User: The target is a DUF4265 domain-containing protein from Tenacibaculum.

Target sequence: MKKILFEYEILDEFGVESIWTTSLGNDVYRIENIPFYAKEYAYKDLVKVKKINDSLYVDVLYEESGNSVIRILFNEEDLDLKQEVTSELERLGCGWEGSNIDRLISINVPKNIDYSEVEDFLIKGELLETFEYEEACISEKHQEDNNE

Starting binder: MSIAEELIDLALQALRARDREAAAALLEIIGAFSRANPGDPNRSRLLQARVMILSFLEFGDARPSYDPDQVRR

Modelled complex:
């Protein structure tokens, strides 16, 4: 696997995130970890890359995987509930990764999972004030899951 | 400008000034506002402001960086 850089915007600032990828040839790479700060990219998305000096950067989305990404920010007083929250998301079929900020995790919602069940859980967690979440990248399939 | 937008602007000002006390206070105020206003159209930006503050308070840089070799679970 190869690390590729994602230049992202957060409010009025720019940052860079490293993401593991697999080369598929013709400058197409598949994302192999869940993005934390780059928005509108999901686990297993295909991207085109560009080389700047000796570094590879994401250039554009090539093909959506259909997976979605949720970011969860735990309230400080409820960080001890992180294992229970991630275990329930795993039971629902999601994956997750921790960041260098203890209160922040990233969730992969696979294409095949009914997003409405995941969203119901997320809404409950916010109502209980355990955490807050953002929909960093919601696939077309998962958007349709909420339409009835 | 909405209250959420004013809070975000204050957070950015505190971060630019490297004012740790103001940033810490704004982290709590923004969190309380966000929990009280779950339908606010700025909820993603309010969360991002808190992530920037947390990054600043822990690492001295409001621009978070991530390397997957440092994955924590």
């Amino acid at each position: 696997m190869k690390k590729i850089l994602f230049e992202y915007e957060i409010l009025d600032e720019f940052g860079v995130e490293s993401i593991w990828t697999t080369s598929l040839g013709n400058d197409v790479y598949r994302i192999e970890n869940i993005p934390f700060y780059a928005k509108e990219y999901a686990y297993k998305d295909l991207v085109k890359v560009k080389k700047i000096n000796d570094s590879l950067y994401v250039d554009v989305l090539y093909e959506e995987s259909g997976n979605s990404v949720i970011r969860i920010l735990f309230n400080e007083e409820d960080l001890d509930l992180k294992q229970e929250v991630t275990s329930e998301l795993e039971r629902l079929g999601c994956g997750w990764e921790g960041s260098n900020i203890d209160r922040l995790i990233s969730i992969n919602v696979p294409k095949n999972i009914d997003y409405s069940e995941v969203e119901d859980f997320l809404i409950k967690g916010e109502l209980l004030e355990t955490f807050e979440y953002e929909e960093a990248c919601i696939s077309e399939k998962h958007q349709e899951d909420n339409n009835e | 400008m909405s209250i959420a937008e004013e809070l975000i602007d204050l957070a950015l000002q505190a971060l630019r000034a490297r004012d740790r006390e103001a940033a810490a206070a704004l982290l709590e105020i923004i969190g309380a506002f966000s929990r009280a206003n779950p339908g606010d159209p700025n909820r993603s930006r309010l969360l991002q402001a808190r992530v920037m503050i947390l990054s600043f308070l822990e690492f001295g840089d409001a621009r978070p960086s991530y390397d997957p070799d440092q994955v924590r679970r």

All structures and binding outcomes here are predictions, with no measurements behind them.

The first trial makes two swaps in the binder, S34K and L47I. S34 hydrogen-bonds to target E132, and L47 rests on target L73, E132 and Y133. How would you describe the impact on binding?

Expert: Negative, most likely, so the starting binder remains the template. K34 gains a salt bridge to target E126, but I47 loses L73 and only grazes its other neighbors. Branching near the backbone may shorten its reach, though either swap could be responsible.

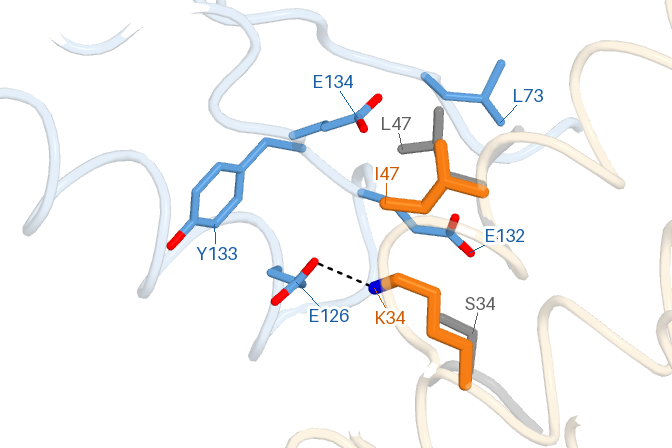
S34K and L47I near target L73, E126 and E132, with old side chains gray, new ones orange and target residues blue. Dashes in these pictures mark polar contacts in a single prediction; a bond that most other predictions lack is treated as absent in the text.

User: Binder R50 lies against target L73 and forms a salt bridge with E132. Would R50G be a step backward?

Expert: No, the prediction is more like standing still, and the template stays. Glycine makes no lasting contact, while binder R35 picks up a salt bridge to target E129. The arginine at 50 seems dispensable.

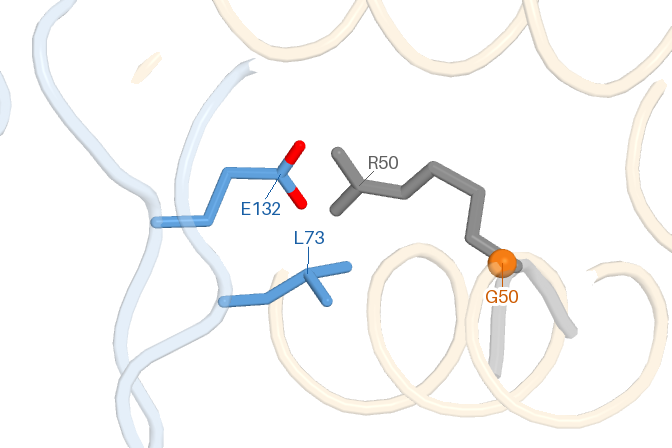
R50G beside target L73 and E132.

User: Binder L12 grazes target L11, while R35 hydrogen-bonds to target N75 and touches E129. True or false: L12Y with R35L would cost some binding.

Expert: True, binding is predicted to drop. Y12 adds contacts with target L11, D12 and E13, but L35 loses N75 and sits against the acidic E129 and E132. Leucine may suit that polar patch poorly, although the pairing leaves this open.

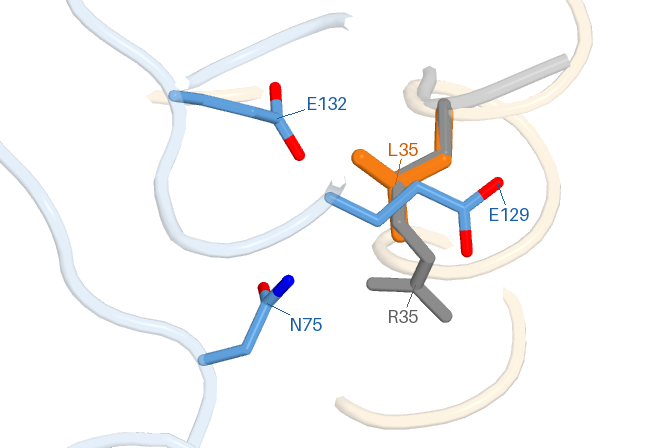
R35L among target N75, E129 and E132.

User: Next come L47M and Q48H. Binder L47 meets target L73, E132 and Y133, and Q48 meets I10 and L11. What is the expected outcome relative to the template?

Expert: Likely improved, and this becomes the template. Both residues keep those contacts and also reach target E134, with H48 forming a hydrogen bond to it. Flexible methionine and a polar ring may fill this area better, but their contributions cannot be separated.

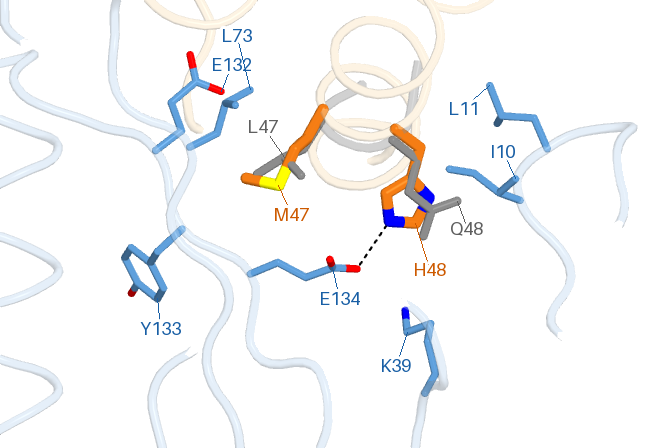
L47M and Q48H with target I10, L11, L73 and E134.

User: Binder S65 hydrogen-bonds through its backbone to target N100. What impact does S65R have?

Expert: Negligible, most likely, so it is not kept. R65 makes the same backbone bond, which presumably depends little on the side chain.

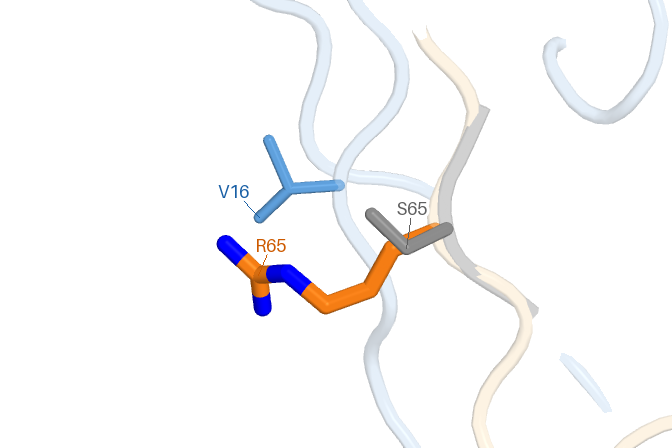
S65R near target V16.

User: Binder V51 nestles against target L73 and L104, and V71 brushes G98. Would V51A with V71A set the binder back?

Expert: Yes, predicted binding worsens sharply. A51 loses L73 and hardly reaches I101 and L104, while A71 remains marginal. An underfilled hydrophobic patch at 51 is the likelier cause, though it is not tested alone.

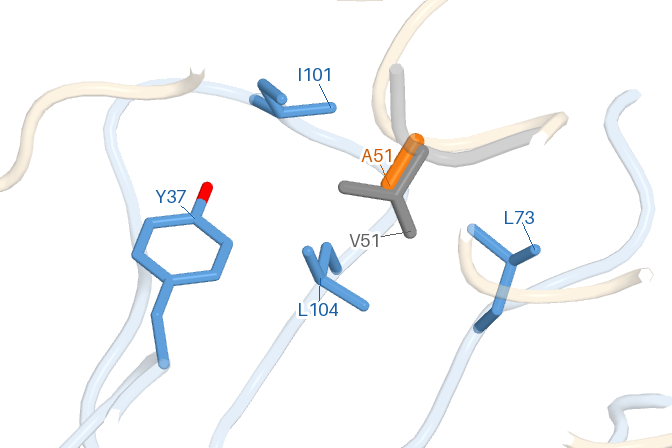
V51A facing target Y37, L73, I101 and L104.

User: Binder R35 bonds to target N75 and touches E129, while R72 only skims G98 in this model. True or false: R35E with R72N would lose binding.

Expert: True, a loss is expected. E35 keeps the N75 hydrogen bond but puts a negative charge beside target E129, and N72 has no stable contact. Repulsion is a plausible contributor.

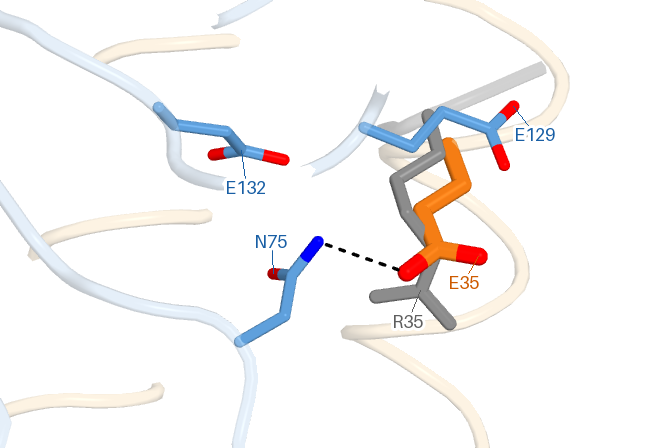
R35E with target N75, E129 and E132.

User: Binder S44 lightly touches target E134, and R50 contacts L73 and pairs with E132. How do S44N and R50Q together compare with the template?

Expert: Predicted binding improves, and both swaps join the template. N44 settles against E134, while Q50 keeps L73 and hydrogen-bonds to E132. Binder R35 now forms the salt bridge with E132. A neutral residue at 50 may leave room for that pairing, though N44 could account for the gain.

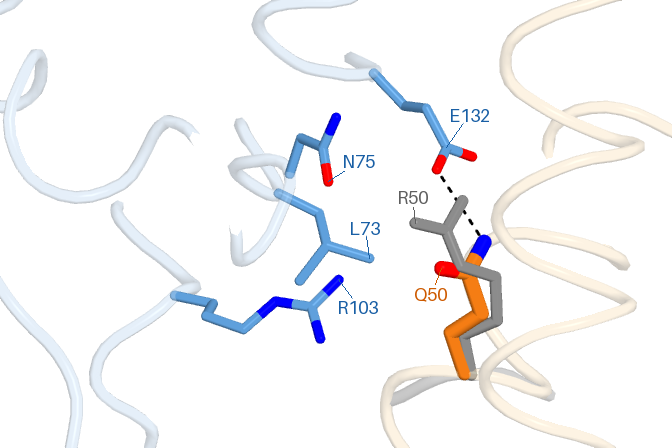
R50Q near target L73, N75, R103 and E132.

User: Binder R45 leans on target L11. How would you describe the effect of R45N?

Expert: Probably negligible for binding, and the template is unchanged. N45 still touches L11, so this contact appears to need neither length nor charge.

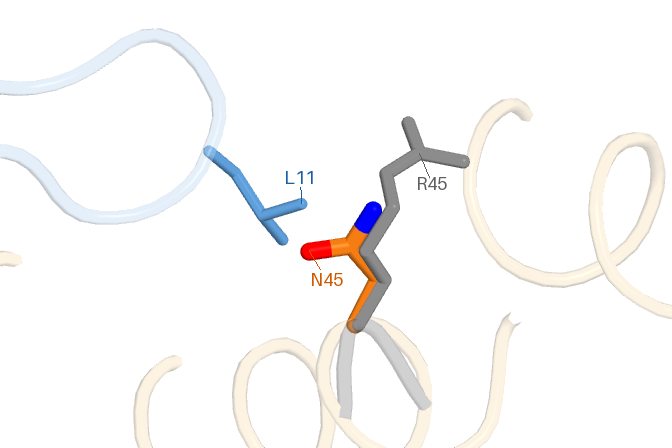
R45N beside target L11.

User: Binder R35 contacts target N75 and E129 and pairs with E132, while V51 sits on L104. Would R35M with V51E be a step backward?

Expert: Yes, a large one in the prediction. The complex cannot be modelled reliably, so the new contacts are unknown. Burying a charge among hydrophobic residues could be costly, as could removing the salt bridge.

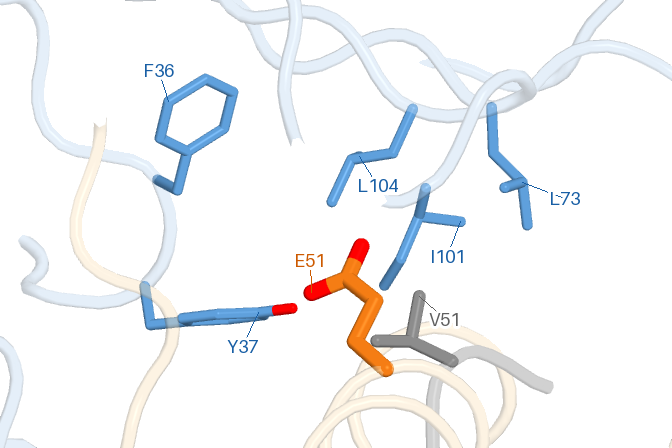
V51E with target F36, Y37, L73, I101 and L104.

User: Binder V71 just reaches target G98. True or false: V71I would cost binding.

Expert: False; predicted binding is retained, and the template stays. I71 only brushes target E97, so the extra carbon apparently finds little to grip.

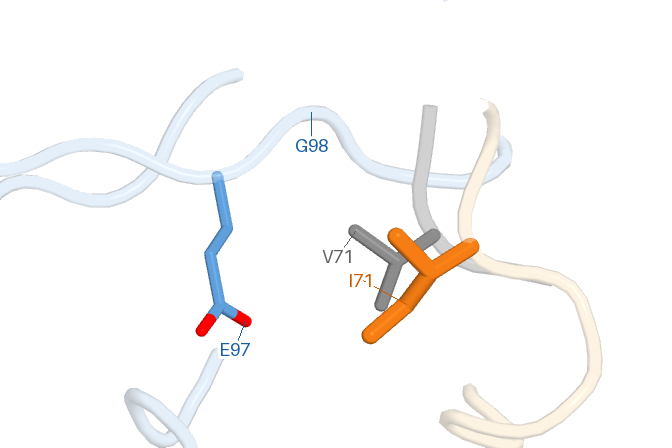
V71I near target E97 and G98.

User: Back at binder R45, which touches target L11, what is expected of R45K?

Expert: Binding is likely comparable, so arginine stays. Lysine preserves the L11 contact, as asparagine does, suggesting a tolerant position.

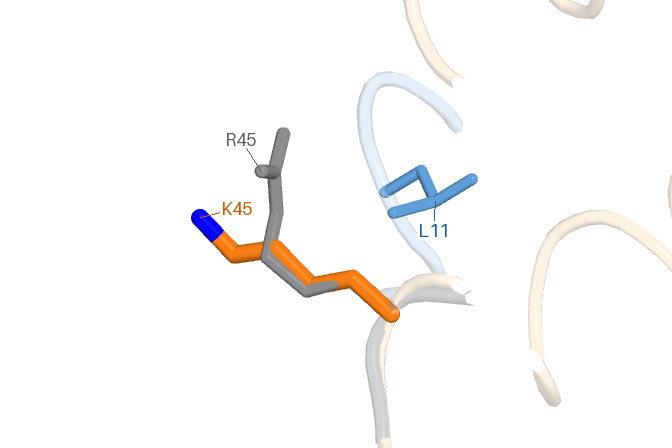
R45K beside target L11.

User: Binder M47 spans target R71, I72, L73 and E132 through E134. What is the impact of M47D?

Expert: Strongly negative, most likely. D47 keeps only L73 and E132, and brings its negative charge close to the latter. Binder R43 replaces R35 in pairing with E132. Lost packing and repulsion probably combine, and this lone swap shows how sensitive position 47 is.

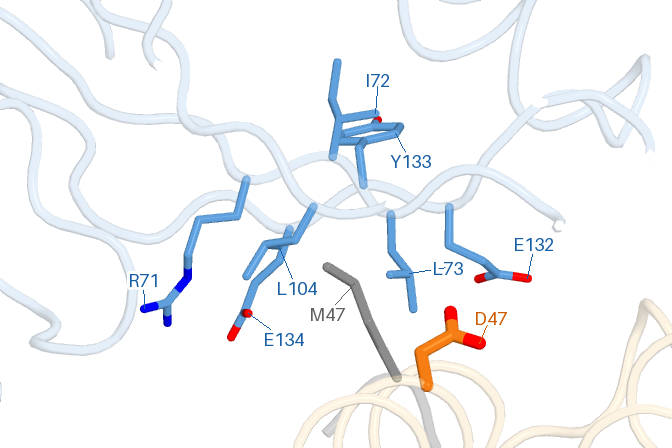
M47D among target R71, L73 and E132 through E134.

User: Binder R72 makes only glancing contact with target E97 here. Would R72H be a setback?

Expert: No, predicted binding holds level, and the template stands. H72 has no persistent contact, but there seems to be little to lose in this model.

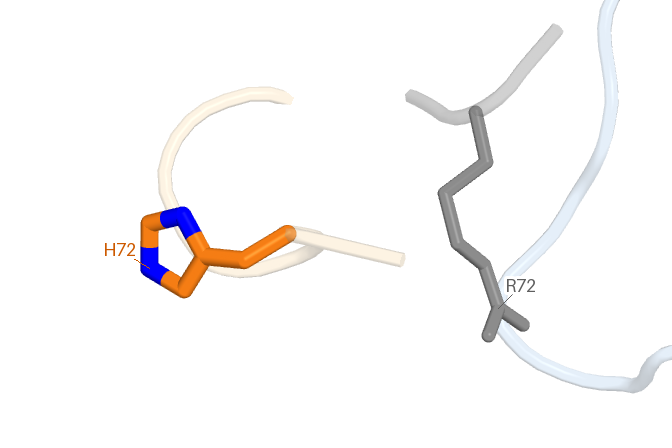
R72H, with the old binder laid onto the new pose and no target residue close enough to draw.

User: Binder R45 touches target L11, and E58 has no regular partner. True or false: R45H with E58K would weaken binding.

Expert: False; it is expected to stay about the same, and neither swap is kept. H45 maintains the L11 contact, and K58 hydrogen-bonds to the backbone of target N100. That added bond brings no clear benefit.

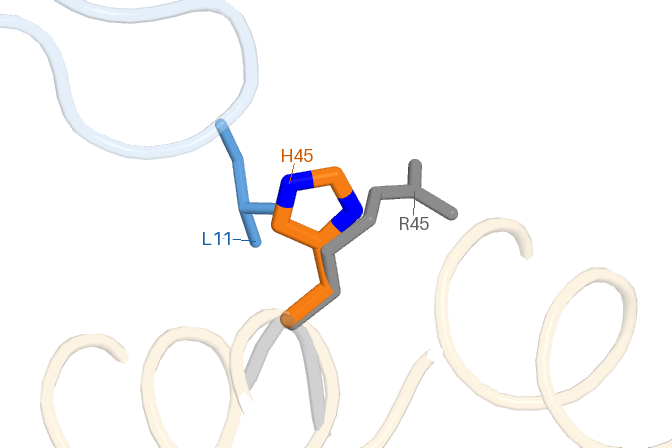
R45H beside target L11.

User: Binder Y66 lies against target F36, Y37 and S99, hydrogen-bonds to E97, and pairs backbones with S18. How does Y66Q compare with the template?

Expert: Binding is likely improved, making this the new template. Q66 keeps F36 and S99, gives up the others, and bonds to the backbone of target N100. Binder P64, P68 and V71 gain contacts with target Y8, K3 and F36, respectively. The slimmer side chain may let the whole loop settle better.

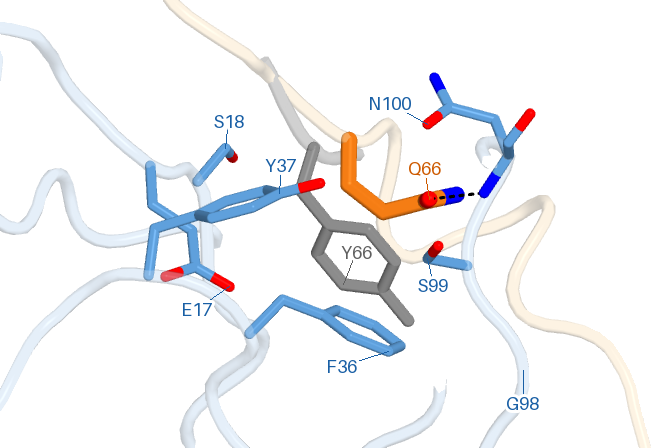
Y66Q with target S18, F36, Y37, S99 and N100.

User: Binder R35 engages target N75, E129 and E132, and P38 rests on E126. How would you describe R35K with P38K?

Expert: Most likely neutral for binding, so the template stays. K35 trades its E132 salt bridge for one with target E77, and K38 pairs with E129. These may offset lost hydrogen bonds from binder S34, R72 and R73.

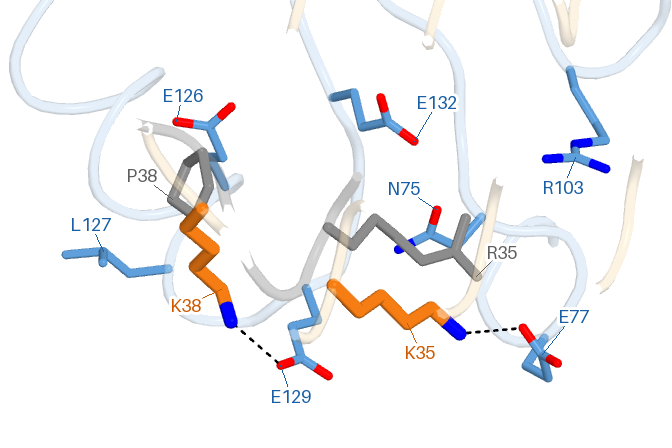
R35K and P38K near target E77, E126, E129 and E132.

User: Binder S34 and Q50 both hydrogen-bond to target E132, and Q50 also touches L73. Would S34N with Q50R be a step backward?

Expert: Yes, modelled binding worsens. N34 keeps its bond, while R50 bonds to target N75 and pairs with E132, close to the positive target R103. Binder R35 loses its E132 salt bridge. The two arginines may compete, though N34 could also be responsible.

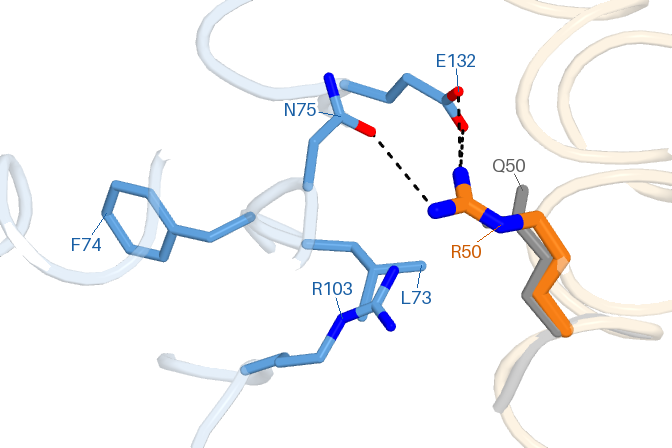
Q50R among target L73, N75, R103 and E132.

User: Binder V51 contacts target L73 and L104, and D67 forms a salt bridge with K3. True or false: V51W with D67Q would cost binding.

Expert: True, according to the prediction. W51 adds target I10, Y37 and R71, but Q67 loses the salt bridge, and contacts with target N75, Y8 and N100 loosen elsewhere. The bulky ring may shift the binder, or the missing charge may matter more.

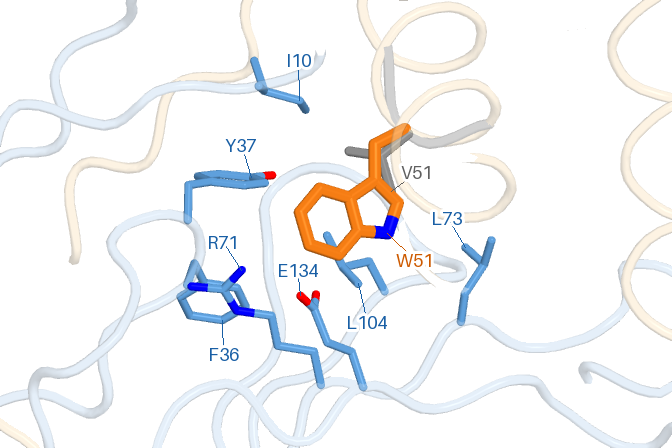
V51W with target I10, Y37, R71, L73 and L104.

User: Which design comes out best overall?

Expert: The one carrying S44N, L47M, Q48H, R50Q and Y66Q, which is predicted to bind far better than the start.

Final binder: MSIAEELIDLALQALRARDREAAAALLEIIGAFSRANPGDPNRNRLMHAQVMILSFLEFGDARPSQDPDQVRR

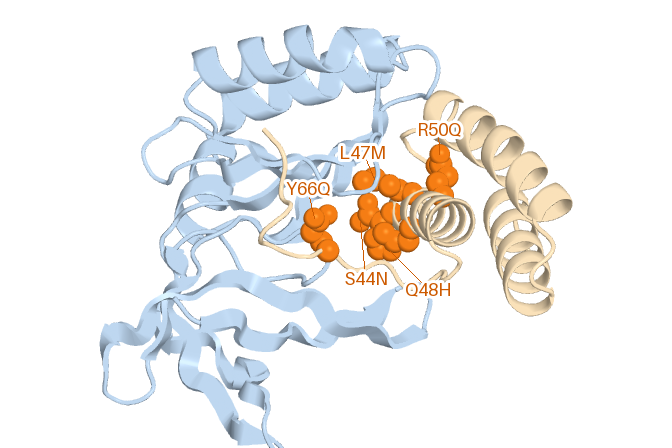
The final complex, target pale blue and binder pale orange, with changed side chains as orange spheres.

User: What does this target want from a binder?

Expert: The predictions favor a snug fit between the binder's third helix and the target's strands. That means a flexible hydrophobic side chain at binder 47, such as methionine, across target L73 and E132 through E134, and a modest one, valine, at 51 against L73 and L104. Alanine, glutamate and tryptophan at 51 all fare worse, though always alongside another swap.

Around this core, they favor polar N44 and H48 toward target E134, neutral Q50 toward E132, and a positive residue at binder 35 facing the acidic E129 and E132. In the binder's tail, glutamine at 66 beats tyrosine, and D67's salt bridge to target K3 seems worth keeping. Binder 45, 65, 71 and 72 tolerate the single swaps tried.

The predictions argue against negative charge at binder 47 and probably 35, and against adding bulk merely to gain contacts.